User: The target is a carrier domain-containing protein from Eubacteriales: MELKDLIKVIERFIPDYRNSVTDETLLTDLGLSSLDMMILICEIEKIYKIDIDLTMLKNIKTVKDFYAAVIQ

The starting minibinder is: SPSPEAAARAQAIRIGRIVALLLVMDVLARADEAEGFGEEEKEAFWMEVFDEHIDGHLADARREYDVEDEDLIQVIKDTALEEMLRRLRAQ

Computed backbone of the complex, before any changes:
Amino acid sequence: MELKDLIKVIERFIPDYRNSVTDETLLTDLGLSSLDMMILICEIEKIYKIDIDLTMLKNIKTVKDFYAAVIQ
Amino acid sequence: SPSPEAAARAQAIRIGRIVALLLVMDVLARADEAEGFGEEEKEAFWMEVFDEHIDGHLADARREYDVEDEDLIQVIKDTALEEMLRRLRAQ
């Protein structure tokens, strides 16, 4: 999975987001509730057949950080 | 295509997996309370977190997904517990 693929999945969850999503975008700026984040995580896990290590999420600020958690 | 009953059950299982992630995050938010615990103490703590949060998560799921069937609520609950434990044990 490449970063640009992750960004495309994220963008499907925020169709009304005014800005482009980049690797430096803060996750908090996406306006996702805790529930929306878990739905997003479940979708990624299903598409790529992985388990994301949730312990890494507490240190995540940007899309790039989230991508590092996904590929680990 | 699957029957309406099979589709509803599959959706309940998907919702249960989402609830499991919320519960894992509930456990992680309180990870300092389990510092130094052995395996039995850890599992007891995880069950305590489950018991404290599950009713709230089920109420939210009822609202968000318009789930009223109590059998489907039980599927959500059973799936959430099973998946929460699977994830925590793998860590």

Where do they meet?

Model: Binder helix 1 lies against a mostly hydrophobic, helical patch formed by target L35, M38, I39, I41, C42, L54, T55 and L57. Helix 2 reaches target L35, and helix 3 forms salt bridges with target E45 and D51. All structures and outcomes here are computed predictions, not measurements.

User: Trial 1 makes I18->L, M25->Y and E64->D. In helix 1, I18 touches target I39 and C42, and M25 touches M38, L54 and L57; in helix 2, E64 touches L35. Does the variant hold on more tightly?

Model: Seemingly not; its predicted grip loosens greatly. L18 trades target C42 for M38, D64 loses contact, and both Y25 and binder L21 lose target L54. Poorer packing there may contribute.

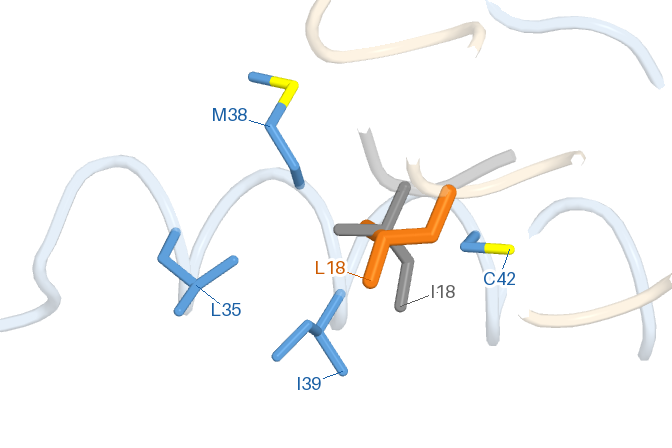
I18->L beside target M38, I39 and C42, with the old side chain gray, the new one orange and target residues blue. The close-ups each come from a single predicted structure, whose polar contacts are dashed; the text follows the consensus of the predictions, so the two can differ.

User: Trial 2 makes I18->F, L21->Y and Y65->K. Near I18, L21 rests against target M38, I41, C42 and L54, while Y65 in helix 2 grazes L35 and I39. Does this reduce affinity?

Model: Yes, predicted affinity falls sharply. No reliable binding arrangement emerges, perhaps because two new rings crowd the patch.

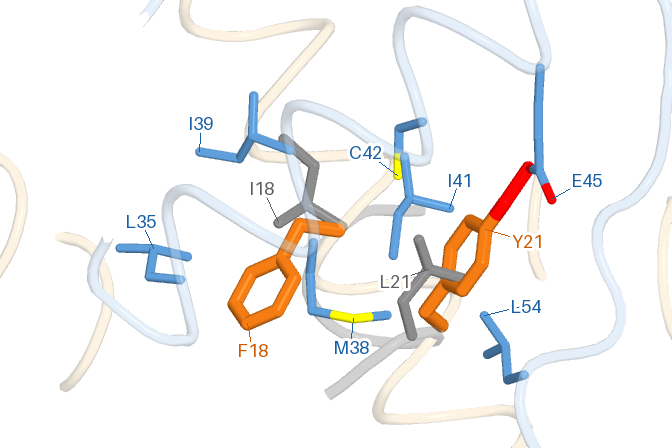
L21->Y and I18->F near target M38, I39, C42 and L54.

User: Trial 3 makes L22->P, E64->G and R87->Q. L22 touches target L35 and M38, E64 touches L35, and R87 in helix 3 pairs with E45 and D51. Is binding strength sacrificed?

Model: Yes, heavily, in the prediction, and the binder's placement becomes uncertain. Proline may disrupt helix 1, and glutamine cannot form salt bridges, but their effects are inseparable here.

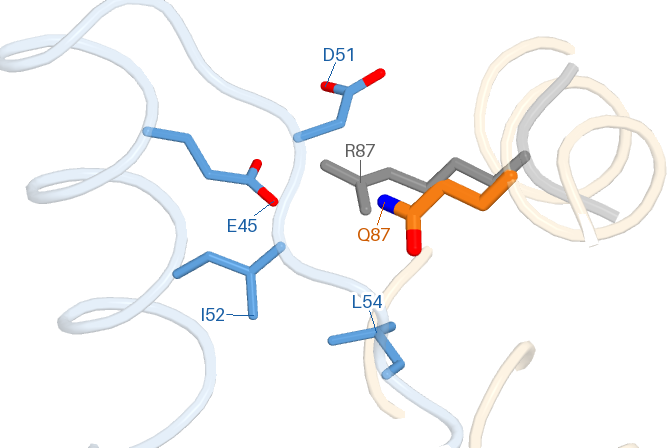
R87->Q near target E45 and D51, overlaid on the earlier design's pose.

User: Trial 4 makes I13->E in helix 1 and D66->G in a loop, where neither residue steadily touches the target. Does it bind less well than the best design so far?

Model: No, it is predicted to bind about as well, probably because both positions stay outside the interface. The starting design is kept.

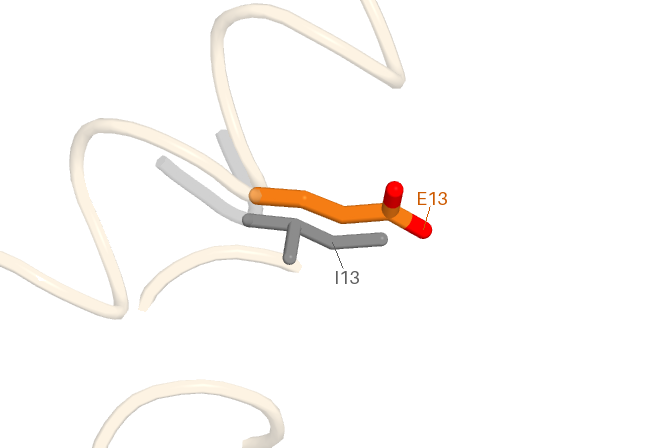
I13->E, with no target residue close enough to draw.

User: Trial 5 makes I18->W, L22->E and M25->V, replacing residues that span the patch from target L35 to L57. Is binding tighter or looser?

Model: Far looser, by prediction, with no dependable placement. Tryptophan's bulk, a charge against hydrophobic residues and valine's shorter reach could each contribute.

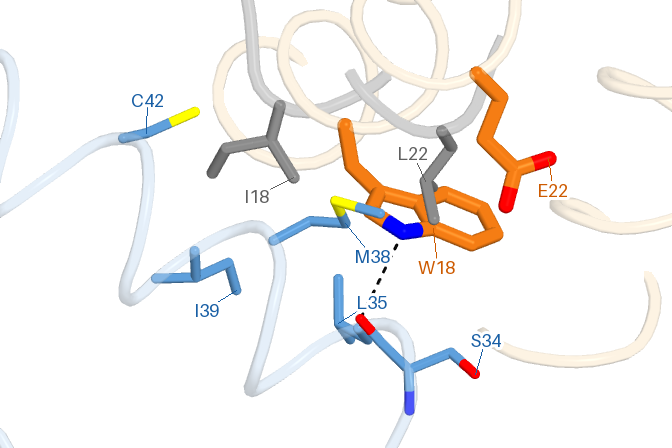
I18->W and L22->E beside target L35, M38, I39 and C42.

User: Trial 6 makes V24->T, L28->Y and R86->G. In helix 1, V24 touches target L54, and L28 touches L54 and T55; in helix 3, R86 pairs with D51. Is this a weaker binder?

Model: Yes, it is predicted to be much weaker. T24 and Y28 keep their partners, but binder positions 86 and 87 both lose their salt bridges to target D51, a possible cause.

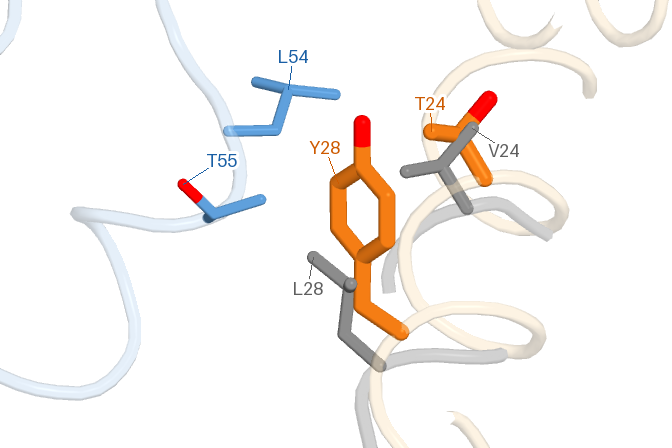
L28->Y and V24->T beside target L54 and T55.

User: Trial 7 makes R14->E and I18->G in helix 1. R14 has no steady partner, and I18 touches target I39 and C42. Does the grip tighten?

Model: Seemingly yes; predicted binding improves, and both substitutions carry forward. E14 pairs with target K46, though it also sits near the like-charged E43, and G18 only brushes the patch. Binder I15, L22 and E64 gain contacts with target I39, S34 and S33 respectively, while binder M25 loses target M38 and E64 loses L35. Removing bulk may let the helix settle differently, but neither substitution can be credited alone.

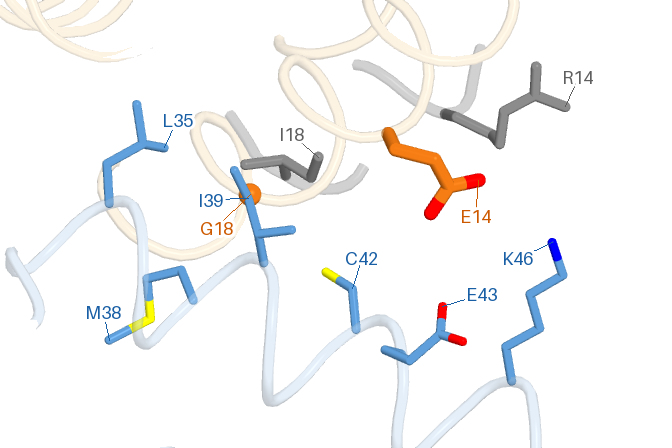
I18->G and R14->E near target I39, C42, E43 and K46.

User: Trial 8 makes R17->L, V24->I and M25->F in helix 1. R17 grazes target C42, while V24 and M25 touch L54. Does affinity drop?

Model: No, predicted affinity rises, making this the best design so far. L17 rests on target C42, I24 keeps L54, and F25 spans M38, L54 and L57. Fuller coverage of the hydrophobic patch is the likely reason.

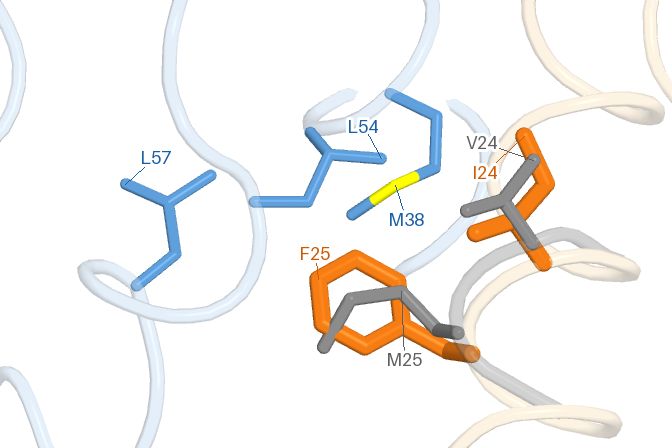
M25->F and V24->I beside target M38, L54 and L57.

User: Trial 9 makes L21->K and Y65->R. L21 touches target M38, I41, C42 and L54; Y65 now touches L35 and I39 and hydrogen-bonds to D36. Does this cost binding strength?

Model: No, predicted strength is roughly preserved, though neither substitution is kept. K21 retains those partners and pairs with target E45, while R65 pairs with D36. Lysine's long hydrocarbon stem probably stands in for leucine while its charged tip reaches the acid.

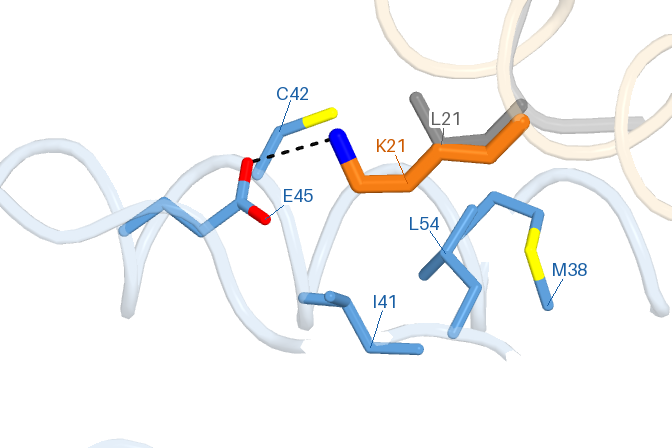
L21->K among target M38, I41, C42, E45 and L54.

User: Trial 10 makes L17->F and L21->D. L17 touches target C42, and L21 sits at the patch's center. Does it bind less well?

Model: Yes, far less well in the prediction, with no clear docking position. Aspartate lacks a long stem and would plausibly bury a negative charge near target E45, although F17 may contribute.

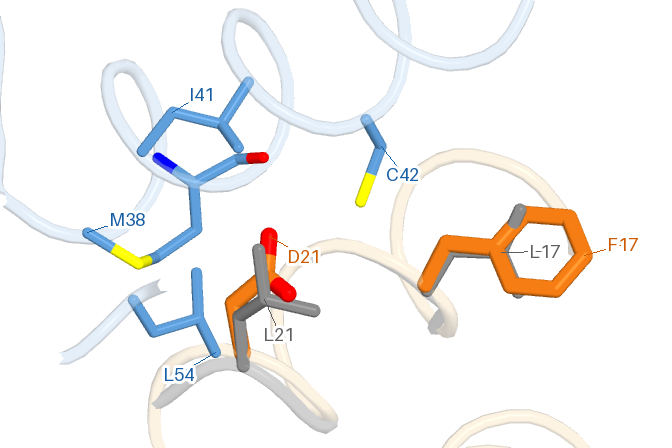
L21->D and L17->F near target M38, I41, C42 and L54, overlaid on the earlier design's pose.

User: Trial 11 makes L22->F and A61->L. L22 touches target S34, L35 and M38, and A61 in helix 2 grazes L35. Which way does binding move?

Model: It is predicted to loosen. Both positions keep their partners, but binder I15 and Y65 lose target I39, suggesting that added bulk nudges the helices away.

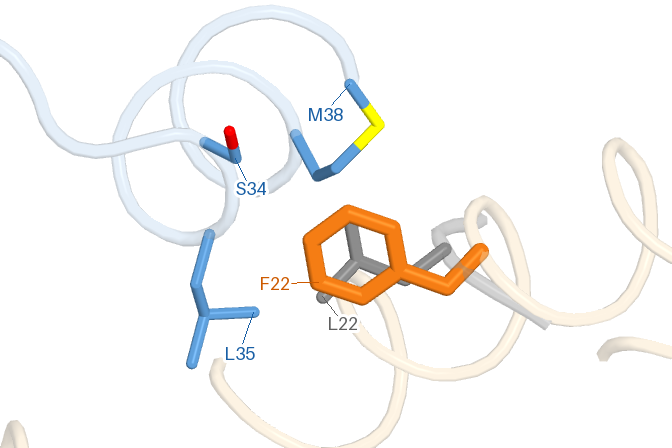
L22->F beside target S34, L35 and M38.

User: Trial 12 makes L21->I at the patch's center and F25->W, where F25 touches target M38, L54 and L57. Is the binder weaker?

Model: Yes, much weaker, as modelled. I21 keeps leucine's partners, while W25 trades target L54 for K58. The larger ring may fit poorly, as may isoleucine's branching near the backbone.

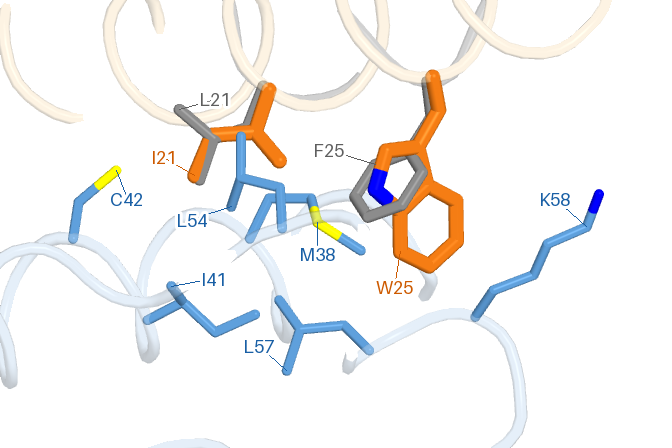
L21->I and F25->W near target M38, L54, L57 and K58.

User: Trial 13 makes L17->I and Y65->D. L17 touches target C42, and Y65 meets L35, D36 and I39. Does it hold on more tightly?

Model: Seemingly not; the predicted grip loosens. I17 keeps target C42, but D65 gives up tyrosine's packing and hydrogen bond and probably repels target D36.

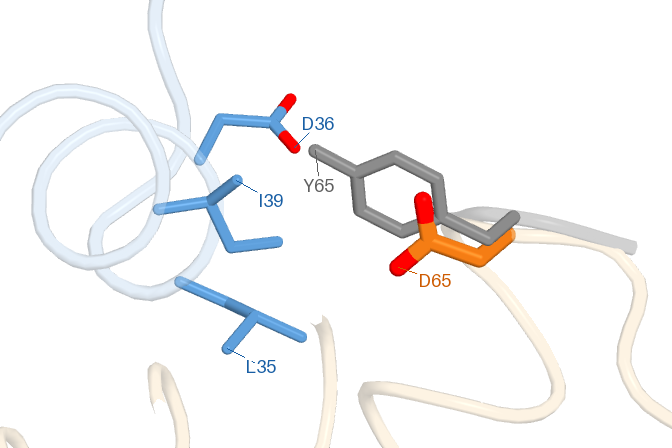
Y65->D beside target L35, D36 and I39.

User: Trial 14 makes I24->Y and Y65->K, replacing a contact with target L54 and that same tyrosine beside target D36. Is affinity reduced?

Model: No, predicted affinity is about steady, and the best design so far stays. Y24 keeps target L54, while K65 touches L35 and forms a salt bridge with D36, which may offset the lost ring.

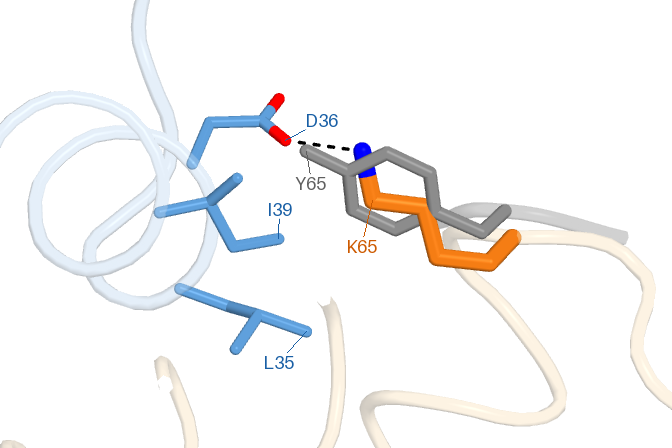
Y65->K beside target L35, D36 and I39.

User: Trial 15 makes L17->I, V19->R and F25->I in helix 1. L17 touches target C42, V19 grazes L35, and F25 covers M38, L54 and L57. Is strength sacrificed?

Model: Yes, the predicted loss is large, and the binder has no reliable placement. A charge beside target L35 or reduced reach at binder position 25 could be responsible.

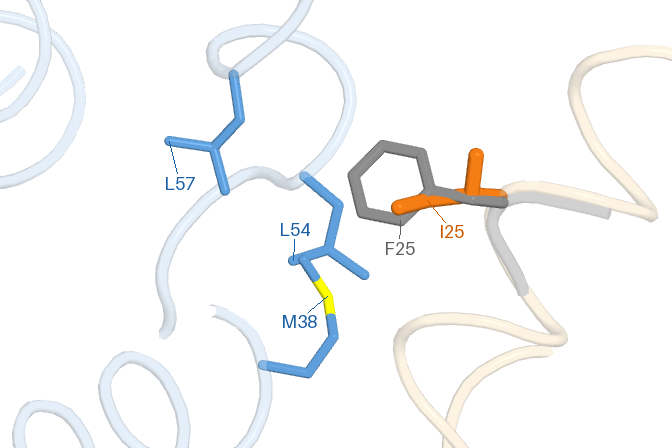
F25->I near target M38, L54 and L57, overlaid on the earlier design's pose.

User: Trial 16 makes L21->F and E64->L. L21 fills the patch's center, and E64 hydrogen-bonds to target S33 near the like-charged D36. Does it bind less well?

Model: Yes, it is expected to bind far less well. F21 keeps the same partners, and L64 touches target S33 and L35 without the hydrogen bond. That loss or crowding by the ring may matter, but the contacts do not explain so large a drop.

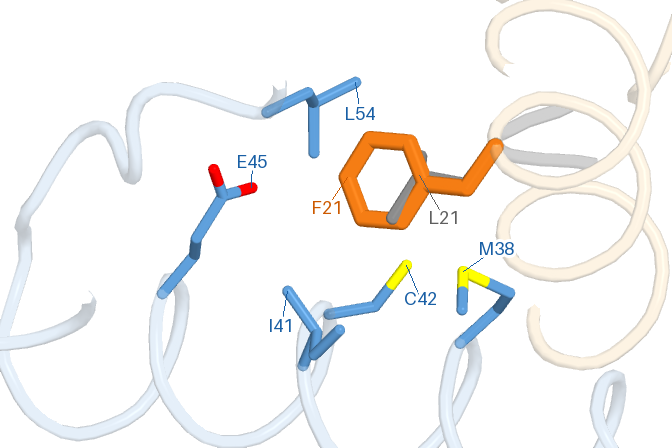
L21->F among target M38, I41, C42 and L54.

User: Trial 17 makes L17->F, L22->I and F25->N. The old residues together cover target S34, L35, M38, C42, L54 and L57. Is binding tighter or looser?

Model: Looser, by prediction. F17 keeps target C42, but I22 loses S34, and N25 only skims M38 and L54. A small polar side chain probably leaves that hydrophobic surface poorly covered.

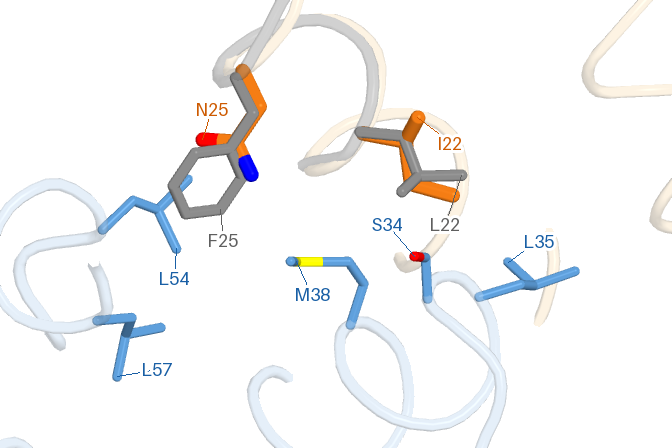
L22->I and F25->N near target S34, L35, M38 and L54.

User: Trial 18 makes H53->N in helix 2 and M84->Y in helix 3, where neither residue has a steady target partner. Does this weaken the binder?

Model: No, predicted binding is essentially unchanged, and neither substitution is kept. Both positions remain outside the interface, although binder L28 gains target T55.

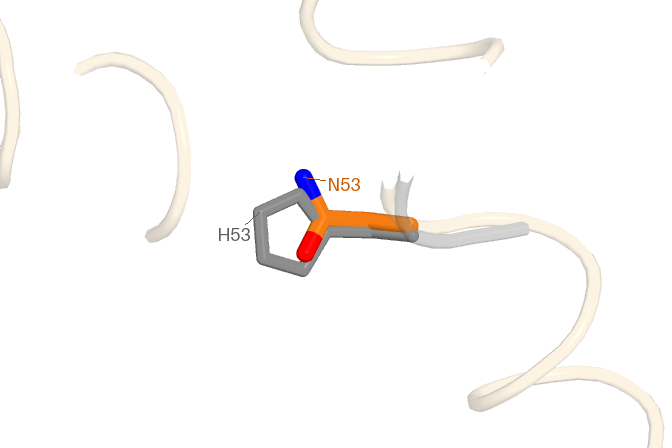
H53->N, with no target residue close enough to draw.

User: Which design is best overall?

Model: The trial 8 design, carrying R14->E, R17->L, I18->G, V24->I and M25->F. It is predicted to bind far better than the start, with a confidently modelled interface.

Its sequence is: SPSPEAAARAQAIEIGLGVALLLIFDVLARADEAEGFGEEEKEAFWMEVFDEHIDGHLADARREYDVEDEDLIQVIKDTALEEMLRRLRAQ

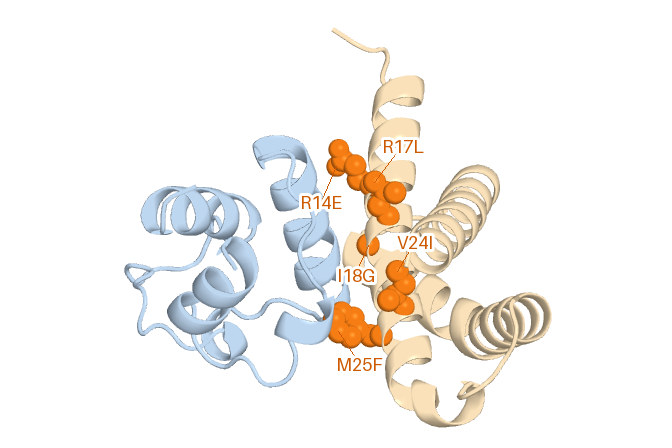
The final complex, with the target pale blue, the binder pale orange and side chains that differ from the start as orange spheres.

User: What does this target want from a binder?

Model: The predictions favor a hydrophobic face on helix 1: I15 on target I39, L17 on C42, L21 among M38, I41, C42 and L54, L22 on S34, L35 and M38, I24 on L54, and F25 across M38, L54 and L57. They also favor glycine at 18 together with glutamate at 14. At the rim, binder E64, Y65 and R87 make polar contacts with target S33, D36 and E45 respectively. Positive charge seems tolerated at binder positions 21 and 65, where it can reach a target acid.

Because substitutions come in groups, individual preferences remain inferences. The predictions disfavor variants with aromatic rings at binder positions 18, 21 or 22, acids at 21, 22 or 65, proline within helix 1, or a residue at 25 that loses its hold on target L54.